# Designing a minibinder for a DUF2750 protein

The target is a DUF2750 domain-containing protein from Alteromonadaceae.

Target sequence: MSSQALIDANDRLTTKQRYQSFIEQARKAQQVWTLSDEQGCLIIETGDEKVLLLWSEQALAEHWASKDHANFKALAISLSDLTEKWLPGMANDGFDLAVAPSFAGEGTIVAPLDLADELSSGKIK

Starting binder: MSPYERIFERLRRILSGKERERLEAFLKNSKNKRLEFKIGKDGMEVILVDEETGERLHFFLPA

Predicted starting complex, target first:
């Protein structure tokens, strides 16, 4: 499937379906993608909330970034690093995940340990 | 502390009257809920979704 076909199909999903697809594809590929620059990972802050963005595919992350974050690059995180290092650290530090935002910016907020459980089991609760 | 609790406390601070009552009723009565967002330039729209009833509450958190 071409990158544009992947992007178009993903944008036609509902927000819940994009989250479900993220879990399935992350487990299949054994990796996820975030955005980073020379200063570190992109963190969206609003009020006291801090969220890291995740996608299951490089093309989805790059497409989202092209809108307003063109200087950020897609960064791969292995599923083992994500679940063993990133998510536990984020739970300790008060970060959440903003998962699979569409091009319009619509996605699911999930707690780090809940995401780790769902990635480990493949079941969405 | 639940990651959602920071969002709920901020919403409690900025909402008043009937909107705050709707939030509190939702939080008390919803047994299975999901938090969706839409990122904008001036802040973030937050949508609380009751998975059992399909009820959706929309709020705005300024940046």
């Amino acid at each position: 499937m071409s990158s544009q076909a992947l992007i178009d199909a993903n944008d036609r999903l509902t927000t819940k379906q994009r989250y479900q697809s993220f879990i399935e594809q992350a487990r299949k590929a054994q990796q996820v993608w975030t955005l980073s620059d020379e200063q570190g990972c992109l963190i969206i802050e609003t009020g006291d909330e801090k969220v890291l963005l995740l996608w299951s595919e490089q093309a989805l992350a790059e497409h989202w970034a092209s809108k307003d974050h063109a200087n950020f690059k897609a960064l791969a995180i292995s599923l083992s690093d994500l679940t063993e290092k990133w998510l536990p650290g984020m739970a300790n530090d008060g970060f959440d995940l903003a998962v699979a935002p569409s091009f319009a910016g619509e996605g699911t907020i999930v707690a780090p340990l809940d995401l780790a459980d769902e990635l480990s089991s493949g079941k969405i609760k | 502390m639940s990651p959602y609790e920071r969002i709920f406390e901020r919403l409690r601070r900025i909402l008043s009257g009937k909107e705050r009552e709707r939030l509190e009723a939702f939080l008390k009565n919803s047994k299975n809920k999901r938090l969706e967002f839409k990122i904008g330039k001036d802040g973030m729209e937050v949508i609380l979704v009751d998975e059992e009833t399909g009820e959706r509450l929309h709020f705005f958190l300024p940046a």

Every structure and binding effect described here is a computational prediction, not a measurement.

## The binder's strands and loops

What's the binding verdict on p.Glu51Met, in a binder loop?

Result: Unfavorable, with weaker predicted binding than the starting design. The mutation trades a negative charge for a flexible hydrophobic side chain. Neither design can be placed reliably on the target, so contacts cannot explain the difference.

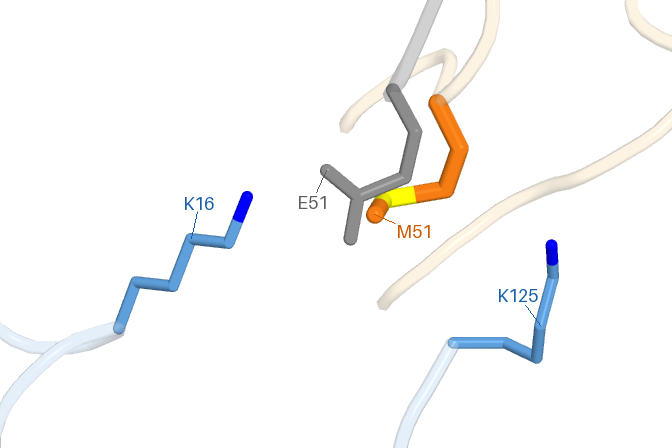
Close-up of p.Glu51Met with target Lys16 and Lys125, the old side chain in gray, the new in orange and target residues in blue. Here and below, any dashes link polar atoms that lie close in one sampled model; the text counts only contacts that most of the models share.

Is p.Phe37Tyr/p.Met44Glu, on the first and second strands, a stronger binder than the starting design?

Result: No, it is predicted to be weaker. Both positions become more polar, one gaining a hydroxyl and the other a charge, and there is still no dependable pose to interpret. The starting design remains the incumbent, the best so far.

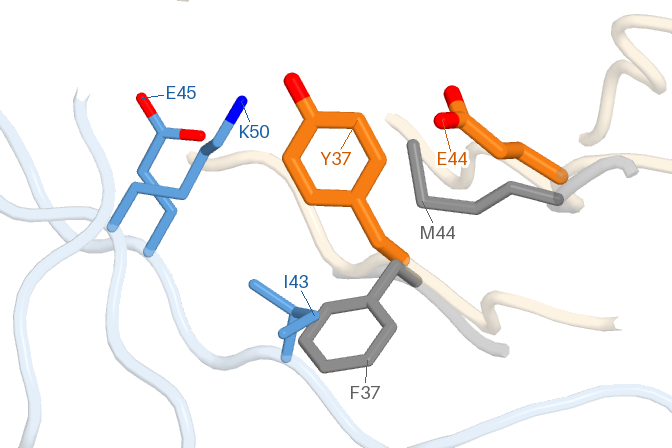
The p.Phe37Tyr/p.Met44Glu sites with target Ile43, Glu45 and Lys50, the old binder overlaid on the new pose.

Would p.Arg34Phe, on the first strand, be a step backward?

Result: Yes, modelled binding worsens. An aromatic ring replaces a long, positive side chain, but with the binder's placement uncertain before and after, the cause is unclear.

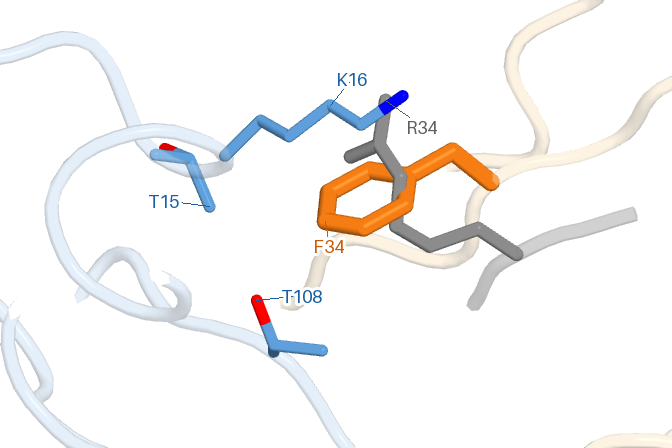
The p.Arg34Phe site with target Thr15, Lys16 and Thr108.

How would you characterize the impact of p.Leu35Val, on the first strand, on the bound state?

Result: The predicted bound state is stabilized, and this mutant becomes the incumbent. A well-defined pose emerges, in which binder Val35 rests against target Ile109 and their backbones share a hydrogen bond. Valine branches close to the backbone and favors extended structure, so it may help this strand pair with the target's.

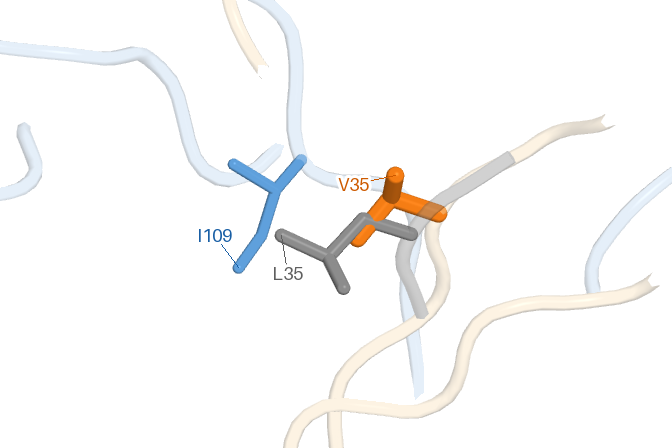
The p.Leu35Val site with target Ile109.

Does p.Leu61Lys, on the third strand, weaken binding?

Result: Yes, it is predicted to. Binder Leu61 lies against target Thr46 and Glu49, whereas lysine finds no lasting partner, despite the glutamate's opposite charge. Binder Pro62 also loses its backbone hydrogen bond with target Gly47. New contacts from binder Arg6, Ile39 and Met44 apparently fail to compensate.

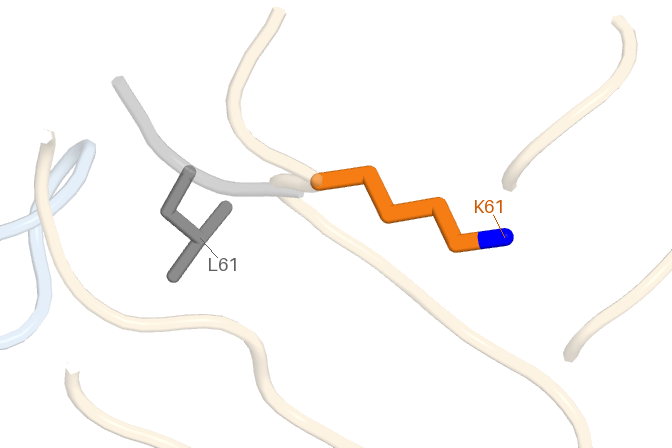
The p.Leu61Lys site, with the old binder overlaid on the new pose and no target residue near enough to draw.

How does binding fare with p.Tyr4Leu/p.Glu36Arg, in the opening loop and first strand?

Result: Very unfavorably, with much weaker predicted binding. In the incumbent, Tyr4 contacts target Val110 and Glu36 contacts target Thr15, but the mutant has no reliable pose. An added positive charge near target Lys16 could be harmful, as could losing the aromatic ring; the effects cannot be separated.

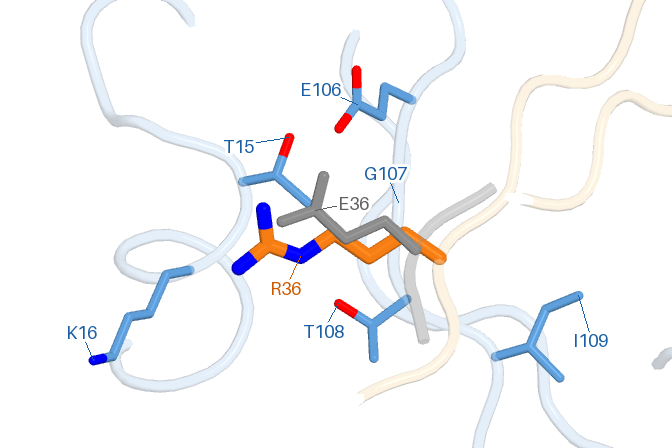
The p.Glu36Arg site with target Thr15, Lys16 and Glu106 through Ile109.

## The helix and the strands beside it

Does the helix mutant p.Glu5Trp/p.Ile7Val bind more strongly than the incumbent?

Result: No, computed binding is weaker. The backbone of binder Glu5 hydrogen-bonds to target Asp114, while Trp5 makes no persistent contact. Shortening binder Ile7 to valine preserves contact with target Ile109 but gives up target Asp96. Either loss may matter, despite new contacts from binder Pro3, Tyr4 and Arg6.

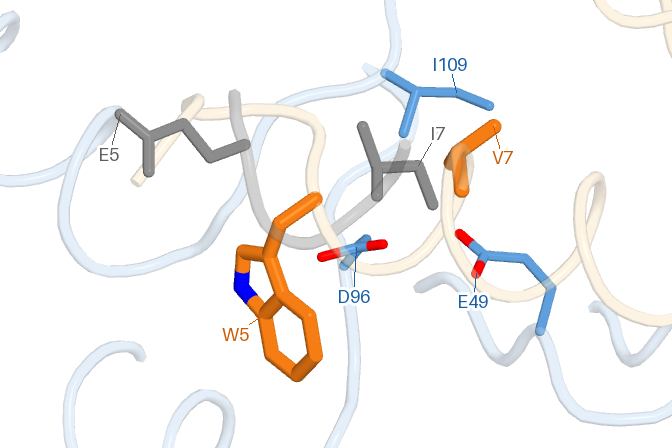
The p.Glu5Trp/p.Ile7Val sites with target Glu49, Asp96 and Ile109, the old binder overlaid on the new pose.

Would p.Val35Ile/p.Glu45Ile, on the first and second strands, set this binder back?

Result: Yes, predicted binding worsens. Binder Ile35 keeps valine's packing and backbone bond with target Ile109, and position 45 has no stable target contact in either design, so the mutated sites explain little. Elsewhere, binder Ile39 gains contact with target Ile44, while binder Arg10 loses its salt bridge to target Asp96, a possible source of the cost.

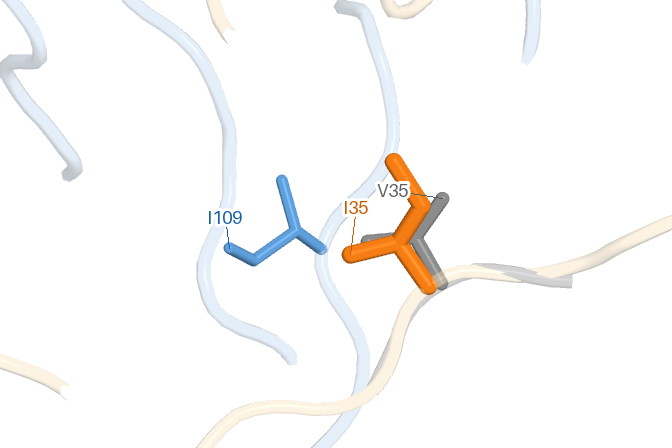
The p.Val35Ile site with target Ile109.

What does p.Ile7Lys, in the helix, do to the bound state?

Result: The modelled bound state is destabilized. Binder Ile7 sits against target Asp96 and Ile109. Lysine still touches Ile109 and forms a salt bridge with Asp96, but that may not repay the cost of stripping water from its charge. Together with the earlier valine mutant, this suggests that isoleucine's hydrophobic bulk suits the site.

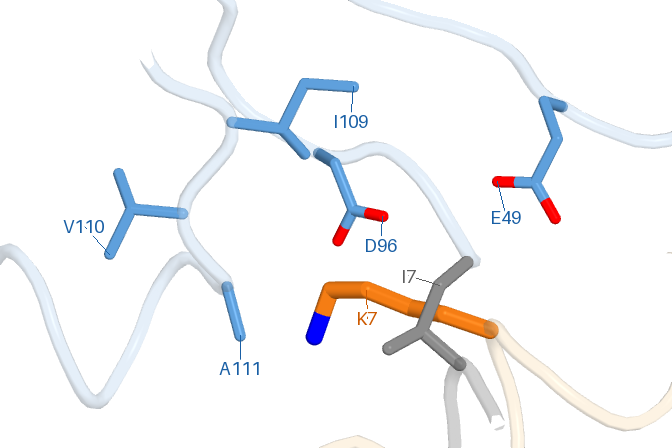
The p.Ile7Lys site with target Glu49, Asp96 and Ile109 through Ala111, the old binder overlaid on the new pose.

Does p.Arg6Ile/p.Arg34Glu, in the helix and first strand, weaken binding?

Result: Yes, predicted binding falls sharply, and the pose becomes uncertain. In the incumbent, Arg6 lies along target Leu113 and forms salt bridges with target Asp114 and Asp117, bridges that isoleucine cannot make. Reversing the charge of binder Arg34 should relieve repulsion from target Lys16, making the loss of Arg6 the likelier cause, though neither mutation is tested alone.

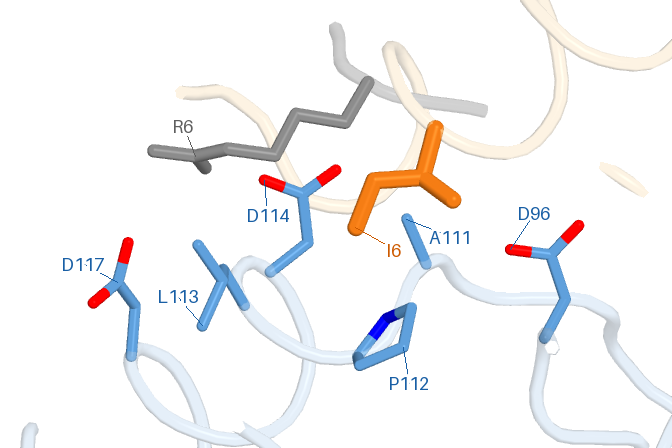
The p.Arg6Ile site with target residues including Leu113, Asp114 and Asp117, the mutant overlaid on the earlier pose.

## The pairing strand and the surrounding loops

What's the binding verdict on p.Ile39Leu/p.Glu51Trp, in the first strand and a loop?

Result: Favorable, with stronger predicted binding, and both mutations join Val35 in the incumbent. Binder Leu39 retains the backbone hydrogen bond with target Gly105. Binder Trp51 trades glutamate's salt bridge with target Lys16 for a backbone hydrogen bond to it, and spreads across target Lys16, Tyr19, Thr108 and Ile124.

The binder also shifts. Its Arg6 gains salt bridges with target Glu49 and Asp96, its Arg10 loses the bridge to Asp96, and its Arg34 escapes the like charge of target Lys16. Neither mutation can take sole credit.

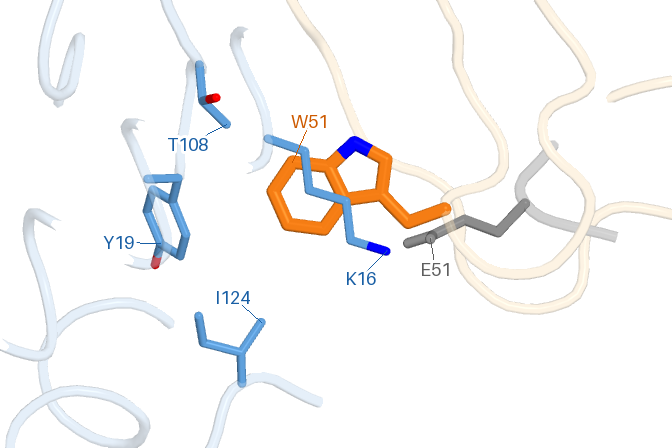
The p.Glu51Trp site with target Lys16, Tyr19, Thr108 and Ile124.

Is p.Tyr4Arg/p.Arg34Ile, in the opening loop and first strand, a stronger binder than the incumbent?

Result: No, it is predicted to be far weaker. In the incumbent's pose, Tyr4 only grazes target Ile109 and Asp114, while Arg34 forms a salt bridge with target Glu118. The mutant cannot be placed reliably. Losing that bridge may contribute, but so may replacing the tyrosine.

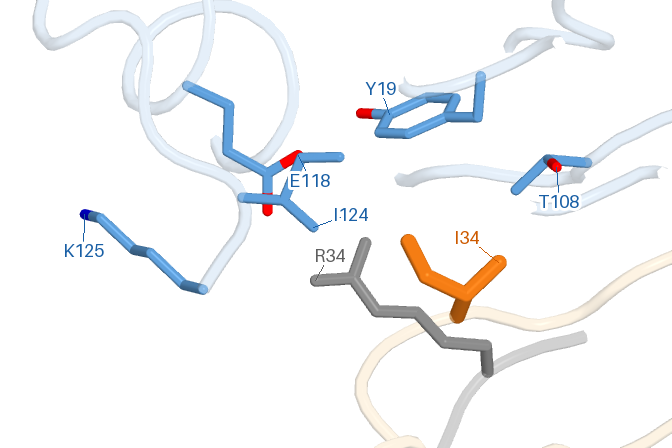
The p.Arg34Ile site with target Tyr19, Thr108, Glu118, Ile124 and Lys125.

Would p.Phe37Met/p.Ala63Met, in the first strand and at the chain's end, be a step backward?

Result: Yes, computed binding worsens greatly. Binder Phe37 covers target Ala98, Pro101 and Gly107 through Ile109, and its backbone pairs with Gly107. Binder Ala63 merely brushes target Thr46 and Gly47. With the two flexible methionines no convincing pose remains, so contacts cannot show which is responsible.

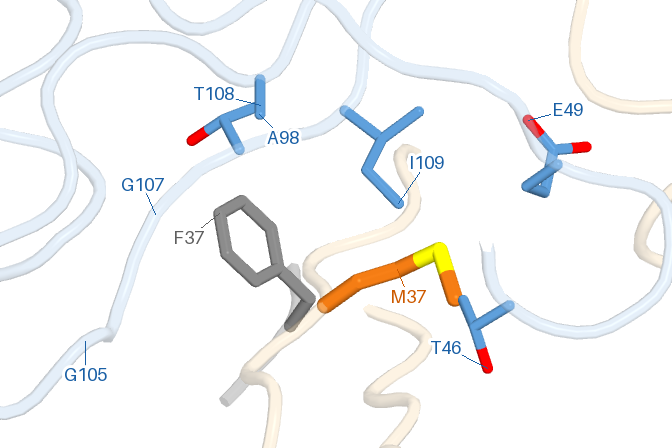
The p.Phe37Met site with target residues including Ala98, Gly107 and Ile109, the mutant overlaid on the earlier pose.

How would you characterize the impact of p.Phe37Gly/p.Trp51Glu, in the first strand and a loop, on the bound state?

Result: The predicted bound state is greatly stabilized, and this mutant becomes the incumbent. Binder Gly37 gives up the ring's packing but keeps the backbone bond with target Gly107. Restored Glu51 exchanges tryptophan's broad contacts for the salt bridge with target Lys16.

The pose shifts, and binder Arg6 leaves target Glu49 and Asp96 to settle against target Leu113 and Asp114 again. Shedding bulk may let the strand and helix both seat comfortably, although each mutation's share is unknown.

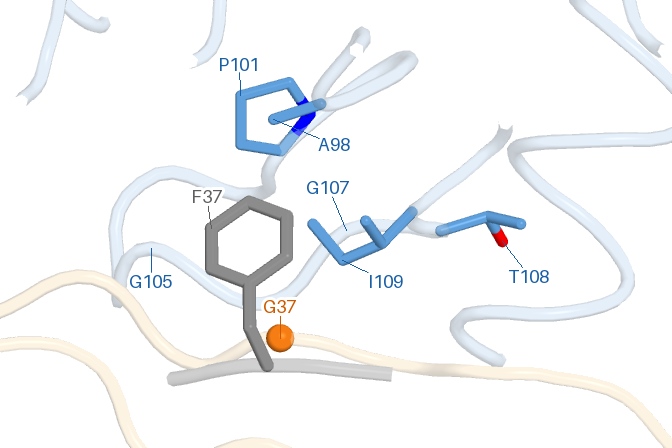
The p.Phe37Gly site with target Ala98, Pro101, Gly105 and Gly107 through Ile109.

Does p.Pro3Ser/p.Gly37Phe, in the opening loop and first strand, weaken binding?

Result: Yes, by a large predicted margin. Binder Phe37 recovers its packing, and Ser3 hydrogen-bonds to target Asp114, whereas proline has no regular partner. However, the binder moves, and its Arg6 loses its packing against target Leu113 and Asp114 and its backbone bond to the latter. That may outweigh the gains, which include a salt bridge from binder Arg13 to target Asp48.

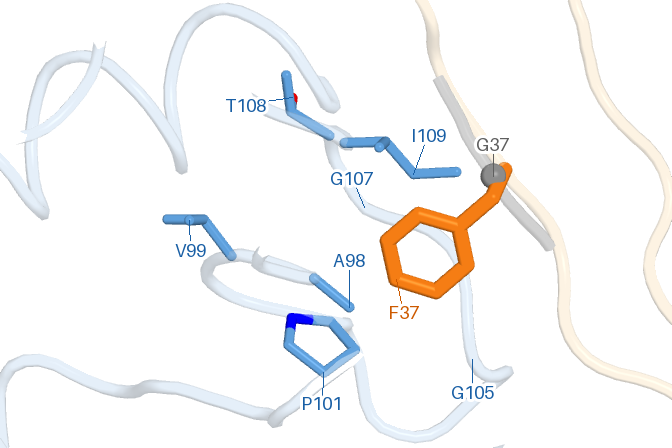
The p.Gly37Phe site with target residues including Ala98, Val99, Pro101 and Gly107.

What's the verdict on p.Pro3Ser alone?

Result: Very unfavorable, with much weaker predicted binding. Binder Ser3 touches target Ala111 and hydrogen-bonds to target Asp114, while binder Arg6 loses the same contacts as in the double mutant. Serine may compete for Asp114, or proline's rigidity may help position the helix. Because serine alone is so costly, the previous result cannot be pinned on phenylalanine.

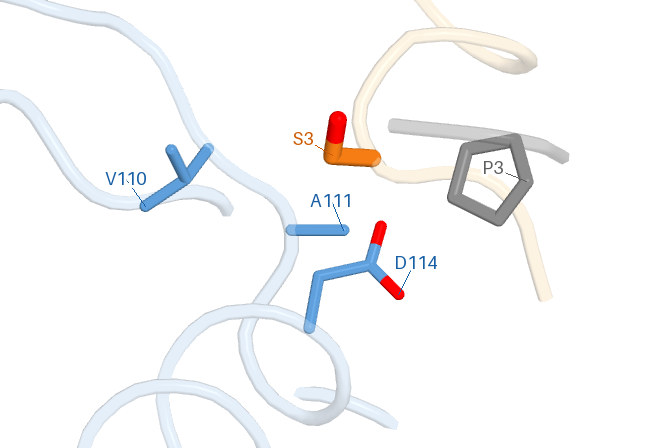
The p.Pro3Ser site with target Val110, Ala111 and Asp114, the old binder overlaid on the new pose.

## The whole interface

The best design is p.Leu35Val/p.Phe37Gly/p.Ile39Leu. It has a confidently modelled interface and is predicted to bind far better than the starting design.

Final binder: MSPYERIFERLRRILSGKERERLEAFLKNSKNKRVEGKLGKDGMEVILVDEETGERLHFFLPA

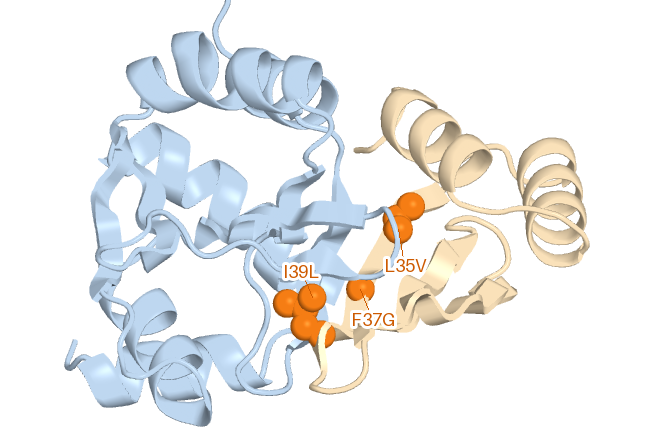
The final complex, with the target in pale blue, the binder in pale orange and side chains that differ from the start as orange spheres.

The predictions favor a binder strand whose backbone pairs with target Ile109, Gly107 and Gly105 through positions 35, 37 and 39. Valine at 35 is the only improvement shown in isolation. Glycine at 37 and leucine at 39, which ends up against target Leu53 and Pro101, each arrive with another mutation. Binder Glu51 complements target Lys16, while hydrophobic Leu61 is preferred over lysine against target Thr46 and Glu49.

On the binder's helix, the favored design meets the target's acidic residues with arginines: Arg6 for Asp114 and Asp117, and Arg10 for Glu49 and Asp96. Between them, Ile7 supplies hydrophobic packing against target Ile109 through Ala111.

The predictions argue against lysine at binder positions 7 and 61 and serine in place of Pro3. They also suggest caution with binder Tyr4 and Arg34, though that evidence comes mostly from double mutants. Above all, they tend to disfavor a new local contact that comes at the expense of the helix arginines' hold on the target.